# Reading a minibinder interface with a PqqD family protein

The target is a PqqD family protein from Spirosoma.

Target sequence: MIVNQYIISPAIVCENFDNEVIIVNMSRGHYYSLRDASFTIWQGLAAGLSPENLLAYLTTTYTVEENALHQPLRYFLDQLAMEGLIIEGTPAQVDTLPAPENRQAFTSPTLEIYTDMADLLALDPIHDVSPVEGWPIKK

Starting minibinder: QDEFEEMLEEILKWLEEKIKEKEKNSKDSKILKRWLKVFKIFLKKRGPYFKILQIFVSFIEKIFQ

This is the structural model for those sequences.
């Protein structure tokens, strides 16, 4: 059962690239790639769908019954929350989004976590000086 | 400001070209494509100059390693 209400964390930045969203969490030095069902879920959260309305929306988008969505959706939302990408909050009152003409096959959403830019992405208070003084040049 | 944005667009076009060249000669262009997306986010969100430059330098090193 999905009991929490979520909003996108104001502490992250993200951008859509075709049918993928890239998210950056500078506090953790992680970035993320969301595709397929993960992308759809993120777009729904960003639009202000509650978990209940998002679950219903997923049944209009994918060939899957609502009962089969509860665990995958709950697990994925928990992963987003653990990474600090979503936080508790009151979403906008959006009931649904336009459904595609043809439903797609459902694949359980996954959170791709990348750490190979961690040193570049993480906040560094010591290096947050003037741009001239705080710009190390790697050789 | 117009000159800075033109320079950024040229840098982005150059990076895309180098990633295409690495695709021909390397097995792992997916990492560079993801890095380019992250770089574009920082440019669009007007991230700190310090971080943008750090990312660019590391990007160059990774392209030419």
């Amino acid at each position: 059962m999905i009991v929490n209400q979520y909003i996108i964390s104001p502490a992250i930045v993200c951008e859509n690239f075709d049918n993928e969203v890239i998210i950056v969490n500078m506090s953790r030095g992680h970035y993320y790639s969301l595709r397929d069902a993960s992308f759809t879920i993120w777009q729904g959260l960003a639009a202000g769908l509650s978990p209940e309305n998002l679950l219903a929306y997923l049944t209009t988008t994918y060939t899957v019954e609502e009962n089969a969505l509860h665990q995958p959706l709950r697990y994925f939302l928990d992963q987003l929350a653990m990474e600090g990408l979503i936080i508790e909050g009151t979403p906008a009152q959006v009931d649904t989004l336009p459904a595609p003409e043809n439903r797609q096959a459902f694949t359980s959403p996954t959170l791709e976590i990348y750490t190979d830019m961690a040193d570049l992405l993480a906040l560094d208070p010591i290096h947050d000086v003037s741009p001239v003084e705080g710009w190390p040049i790697k050789k | 400001q117009d000159e800075f944005e033109e320079m950024l667009e040229e840098i982005l076009k150059w990076l895309e070209e180098k990633i295409k060249e690495k695709e021909k000669n390397s097995k792992d262009s997916k990492i560079l494509k993801r890095w380019l997306k992250v770089f574009k986010i920082f440019l669009k969100k007007r991230g700190p100059y310090f971080k943008i430059l750090q990312i660019f330098v590391s990007f160059i090193e990774k392209i030419f390693q």

All structures and binding outcomes here come from computation, not from measurement.

## Helix 2 and the hydrophobic surface

Step 1. Binder F42, in helix 2, rests against target V24, M26 and L121, while E61 has no stable contact. What does F42L+E61R do?

Result: The pair is expected to reduce affinity, so the starting design remains the parent sequence, which only an improvement replaces. The binder shifts, and L42 only grazes target M26 and L121, suggesting that leucine is too small here.

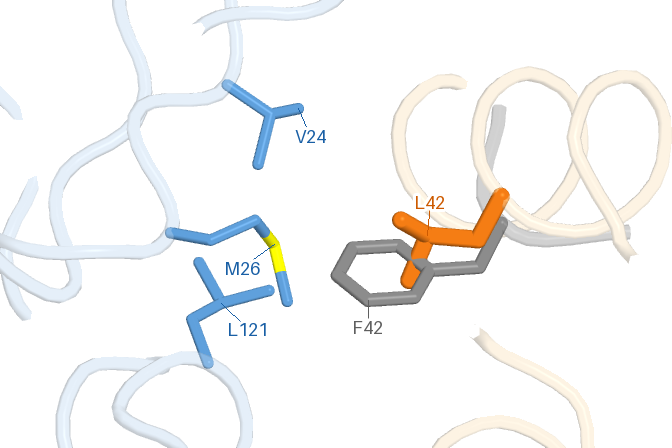
F42L beside target V24, M26 and L121, with the old side chain gray, the new one orange and target residues blue. Here and below, any dashes link polar atoms that lie close in one sampled model; the text follows the consensus of the predictions, so the two can differ.

Step 2. Binder W35 hydrogen-bonds to target D116 and touches M117, and binder V38 meets target V24, Y31 and M117. How does W35R+V38I+F50H+E61L fare, its last two sites lacking stable contacts?

Result: Predicted affinity is about unchanged, and nothing is kept. Binder R35 forms a salt bridge with target D116, I38 retains hydrophobic packing, and H50 hydrogen-bonds to target D128. The new contacts may simply offset the lost ones.

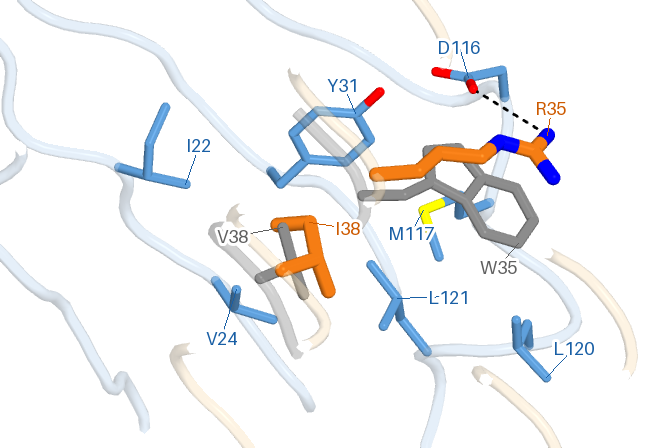
V38I and W35R near target Y31, D116, M117 and L121.

Step 3. Like W35, binder I55 in helix 3 touches target M117, and it also reaches target L120. What follows from W35T+L43V+I55D+E61K, where L43 and E61 have no regular partners?

Result: Affinity is expected to fall. Binder D55 still meets target L120, but T35 loses target D116 and scarcely reaches M117. Threonine may be too short, though its effect is not isolated.

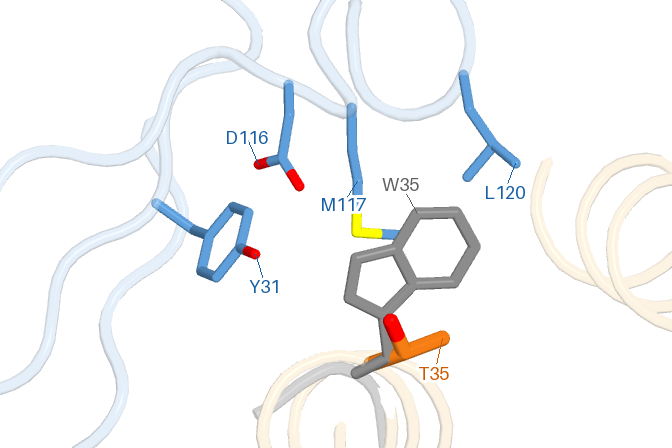
W35T near target Y31, D116 and M117.

Step 4. Binder V38 and F42 together cover target V24, M26, Y31, M117 and L121. What happens with V38M+F42K?

Result: This is expected to reduce affinity greatly. No reliable binding arrangement emerges, so the new contacts are unknown. Burying lysine's charge is a plausible cost, and methionine might add crowding.

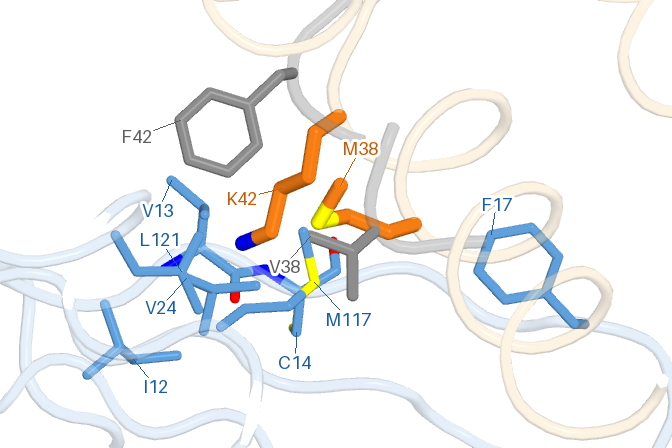
V38M and F42K overlaid on the parent's pose, near target V24, M117 and L121.

Step 5. Binder V38 lies against target V24, Y31 and M117, and loop residue Y49 against target W135; binder F50 and E61 lack stable contacts. What about V38K+Y49A+F50I+E61A?

Result: A large loss of affinity is predicted, and the binder cannot be placed with confidence. Charge on the hydrophobic face may be responsible, as may removal of the Y49 ring.

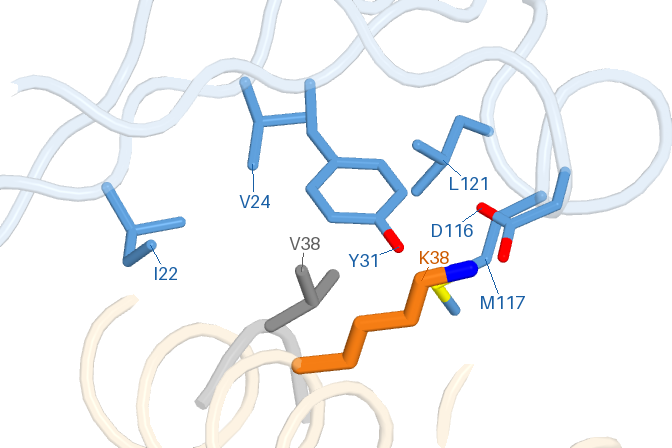
V38K overlaid on the parent's pose, near target V24, Y31 and M117.

## Helix 3 and the strand-facing side of helix 2

Step 6. Binder K45 touches target V13, Q54 grazes target L120, I55 meets target M117 and L120, and binder E61 has no regular partner. How does K45N+Q54M+I55D+E61K compare?

Result: It is expected to enhance affinity, and all four mutations enter the parent sequence. The new side chains make little contact, but the binder shifts: V38 gains target L121, F42 gains target V13, and F56 gains target M117. This repacking may explain the benefit. Since step 3 also contains I55D+E61K, its loss more likely reflects W35T or L43V.

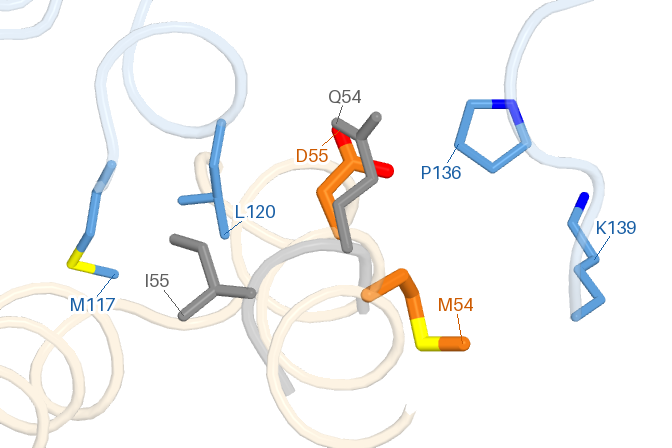
I55D and Q54M with target M117, L120, P136 and K139.

Step 7. Binder I41 spans target strand residues V13, C14, E15, F17 and I22, while binder E10, in helix 1, makes no lasting contact. What does E10Q+I41T do?

Result: The pair is expected to reduce affinity. Binder T41 loses target F17 and I22, and binder K44 loses its salt bridge to target E15. Small, polar threonine probably covers this patch less well.

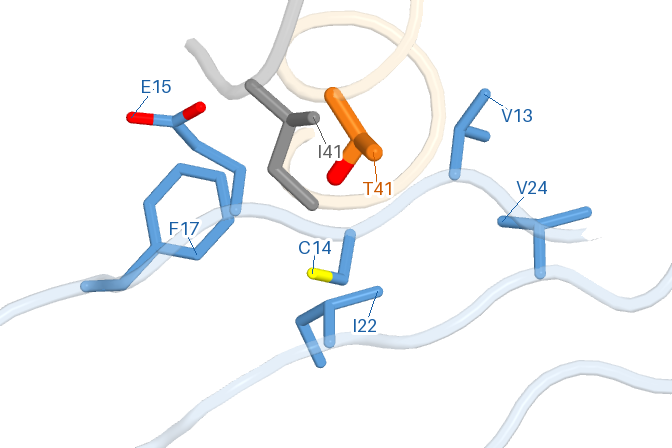
I41T near target V13, E15, F17 and I22.

Step 8. Binder K37 pairs with target E20 and, like I41, touches target F17 and I22; binder F56 and F59 cover target M117 and L120. What comes of K37L+I41V+F56Y+F59Q?

Result: Predicted affinity drops. V41 keeps its strand contacts, but L37 cannot form the salt bridge, Y56 retains only target L120, and Q59 merely brushes target D119. Lost charge pairing and thinner packing may both contribute.

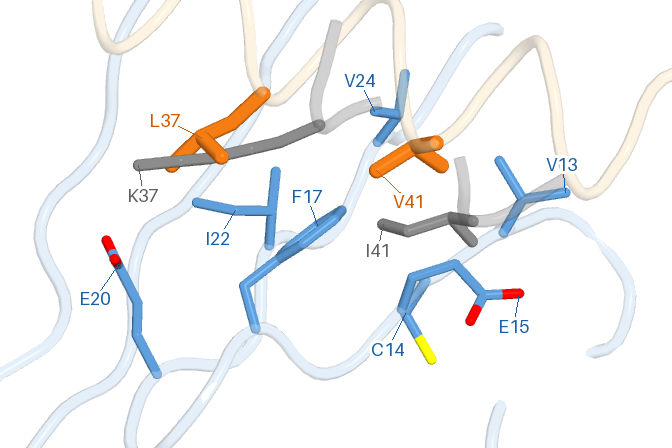
I41V and K37L near target F17, E20, I22 and V24.

Step 9. Binder K44 pairs with target E15, D55 grazes target L120, and F56 and F59 meet target M117 and L120. How does K44P+D55N+F56H+F59M fare?

Result: It is expected to reduce affinity sharply. P44 and N55 make no stable contact, H56 hydrogen-bonds to the backbone of target A122, and M59 just reaches target H127. Beyond removing a salt bridge, proline may distort helix 2.

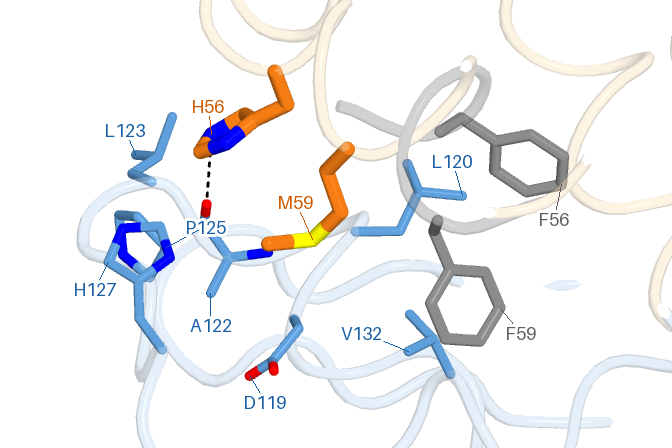
F56H and F59M near target L120, A122 and H127, with the old binder overlaid on the new pose.

Step 10. Binder F42 now contacts target V13, V24, M26 and L121, and binder E10 still has no partner. What is the effect of E10Q+F42L?

Result: A large fall in affinity is expected. L42 keeps only target M26 and L121. As in step 1, leucine seems unable to replace the broad ring, although neither step changes it alone.

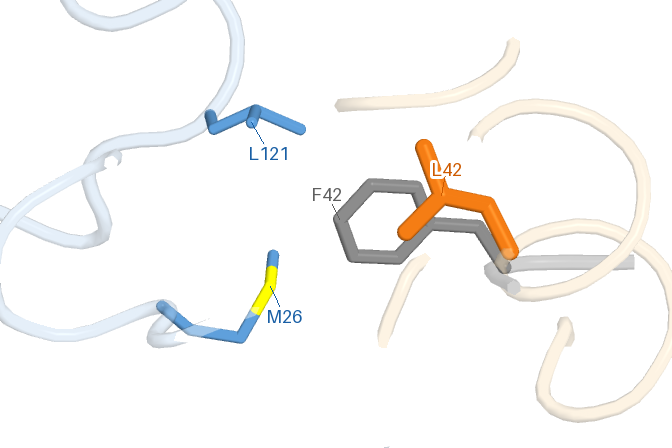
F42L beside target M26 and L121, with the old binder overlaid on the new pose.

Step 11. Binder K37 and K44 form salt bridges with target E20 and E15, respectively. What happens with K37R+K44L?

Result: This is expected to reduce affinity greatly. R37 pairs with target D18 and E20 while staying near the positive target R35; binder L44 touches target E15 without pairing. That lost bridge may matter, but the contacts do not explain so large a drop.

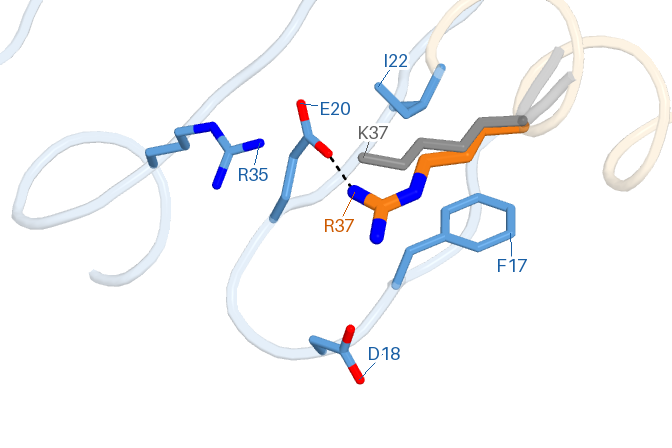
K37R near target D18, E20 and R35.

## Helix 1, helix 2 and the target's loops

Step 12. Binder I11 has no stable contact, while W35 hydrogen-bonds to target Y31 and D116 and touches M117. What does I11L+W35Y do?

Result: The pair is expected to enhance affinity and joins the parent sequence. Y35 keeps target D116 and M117. The binder shifts and helix 1 engages: L11 and E10 meet target W135 and I137, and binder M7 also reaches target W135. The wider interface probably helps, though neither mutation can be credited alone.

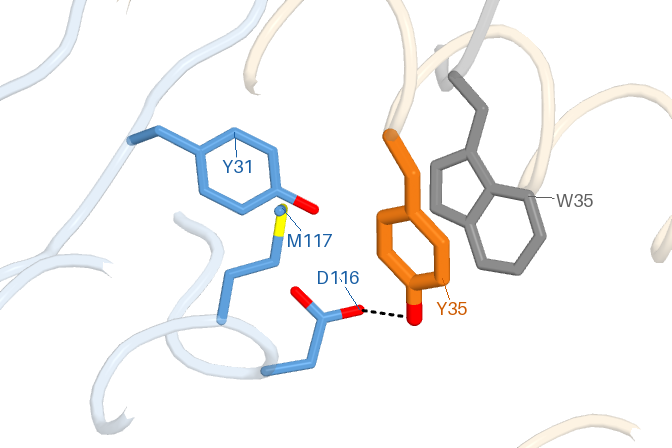
W35Y near target Y31, D116 and M117.

Step 13. Binder V38 and F42 share target L121, L53 touches target W135, and K61 hydrogen-bonds to the backbone of target P136. How does V38T+F42Y+L53N+K61I compare?

Result: Lower affinity is predicted. T38 keeps its neighbours, but Y42 loses target L123, N53 trades target W135 for H127, and I61 loses the hydrogen bond. Adding polar groups to hydrophobic contacts is a likely cost.

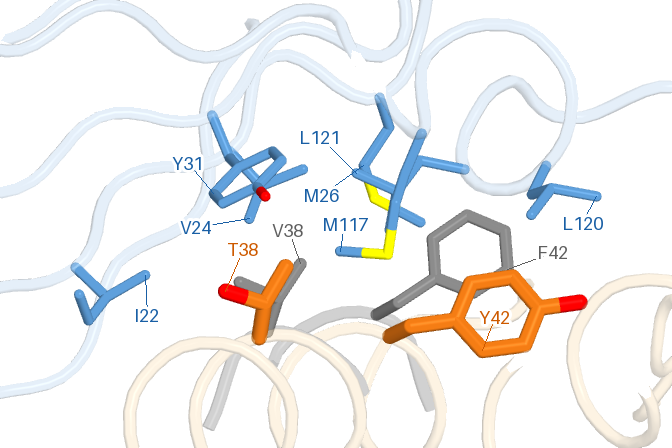
V38T and F42Y near target M26, Y31, M117 and L121.

Step 14. Binder E10 and M54 contact target W135, K37 pairs with target E20, and I41 lies across the target's strands. What follows from E10W+K37M+I41R+M54N?

Result: The set is expected to reduce affinity severely, and no dependable pose is found. Arginine may fit the largely hydrophobic strand patch poorly, and methionine cannot form a salt bridge.

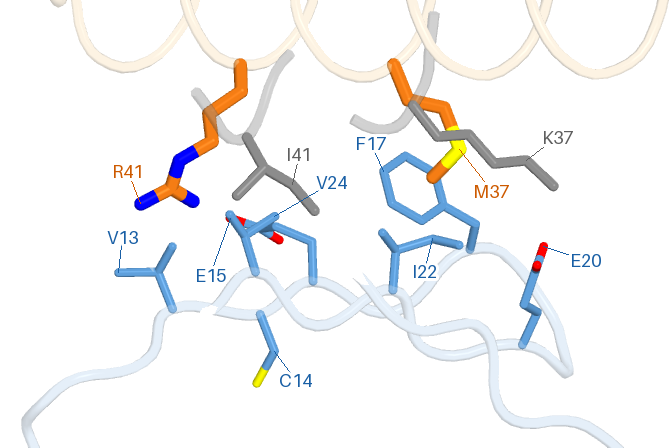
K37M and I41R overlaid on the parent's pose, near target F17, E20 and I22.

## Around the turn between helices 2 and 3

Step 15. Binder F42 touches target M26, L121 and L123; binder R46 meets target M26 and I126; and binder Y49 meets target I126 and D128. What about L12A+F42L+R46G+Y49T, where L12 has no regular partner?

Result: Predicted affinity falls steeply. L42 loses target L123, G46 and T49 disengage, and binder F50 loses its backbone hydrogen bond to target D128. The larger side chains may help hold this target loop in place.

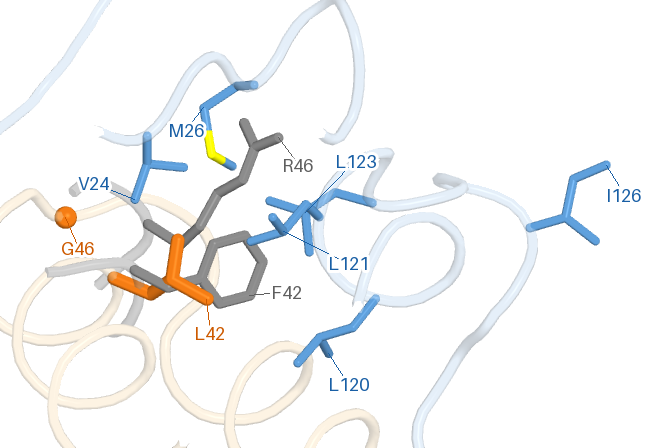
F42L and R46G near target M26, L121, L123 and I126.

Step 16. Binder I41 covers target V13, E15, F17, I22 and V24, whereas binder E6 makes no lasting contact. How does E6R+I41T fare?

Result: It is expected to reduce affinity greatly. R6 finds no partner, and T41 loses target F17 and I22. The echo of step 7 suggests that position 41 needs a nonpolar side chain.

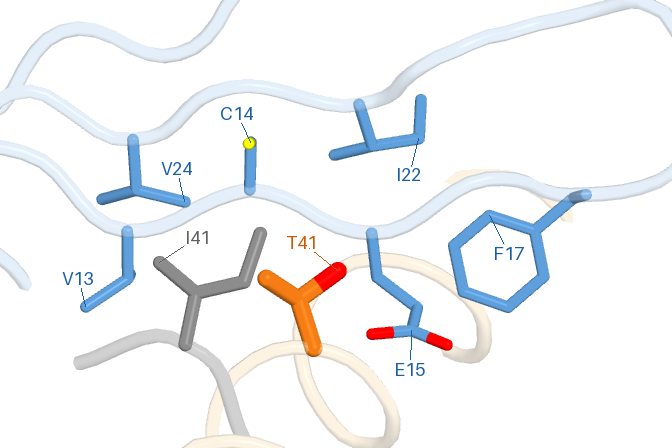
I41T near target V13, F17, I22 and V24.

Step 17. Binder L11 and W14 touch target I137, Y35 hydrogen-bonds to target D116, and Y49 rests on target I126 and D128. What does L11F+W14F+Y35W+Y49S do?

Result: Much weaker binding is predicted. W35 hydrogen-bonds to target Y31 and D116, but binder F11, F14 and S49 all lack stable contacts. Losing hold of the target's loops is the likelier cause.

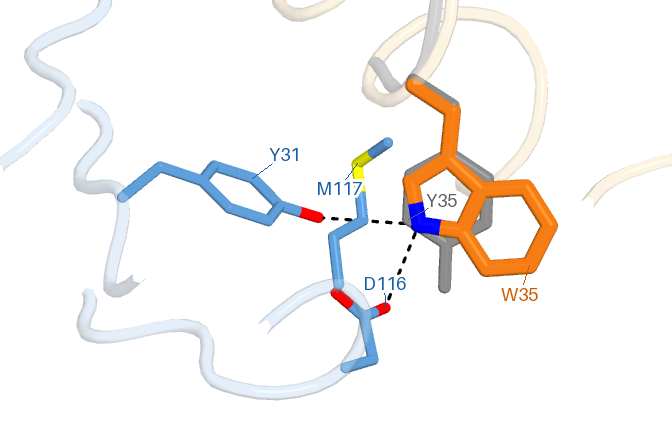
Y35W near target Y31, D116 and M117, with the old binder overlaid on the new pose.

Step 18. Binder E10 hydrogen-bonds to target W135, which L53 also touches, while binder R46 and Y49 share target I126. What comes of E10V+R46Y+Y49N+L53F?

Result: These mutations are expected to reduce affinity sharply. F53 keeps target W135, but Y46 retains only target M26, and V10 and N49 disengage. Binder F50 also loses target D128, again pointing to weakened loop contacts.

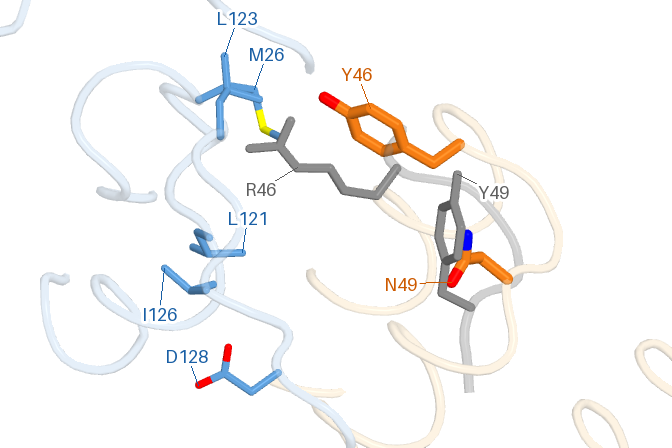
R46Y and Y49N near target M26, I126 and D128.

## The whole interface

The best design comes from step 12 and carries I11L+W35Y+K45N+Q54M+I55D+E61K. Its interface is confidently modelled, and its predicted affinity is far above that of the start.

Final sequence: QDEFEEMLEELLKWLEEKIKEKEKNSKDSKILKRYLKVFKIFLKNRGPYFKILMDFVSFIKKIFQ

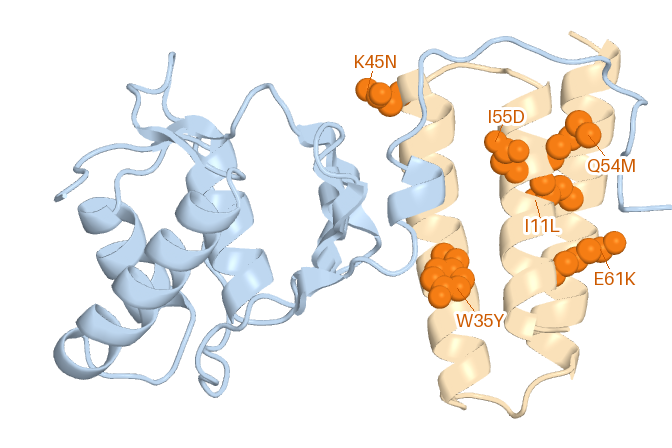
The final complex, with the target pale blue, the binder pale orange and side chains that differ from the start as orange spheres.

The predictions favor a hydrophobic stripe along binder helix 2. It needs a branched nonpolar residue at 38 against target Y31, M117 and L121, another at 41 reaching target F17 and I22, and phenylalanine at 42 against target M26, L121 and L123. Around it, they favor lysines at 37 and 44 for target E20 and E15, and a large hydrogen-bond donor at 35 for target D116.

They also favor holding the target's C-terminal loop. Long or aromatic side chains at binder 46 and 49 cover target I126, and the backbone at 50 and 51 hydrogen-bonds to target D128. Binder E10 and the hydrophobic M7, L11, W14, L53, M54 and V57 gather around target W135 and I137.

Although the mutations all come in combinations, the predictions argue against charged or polar residues at 38, 41 and 42, leucine at 42, giving up the salt bridges at 37 and 44, and small side chains at 49.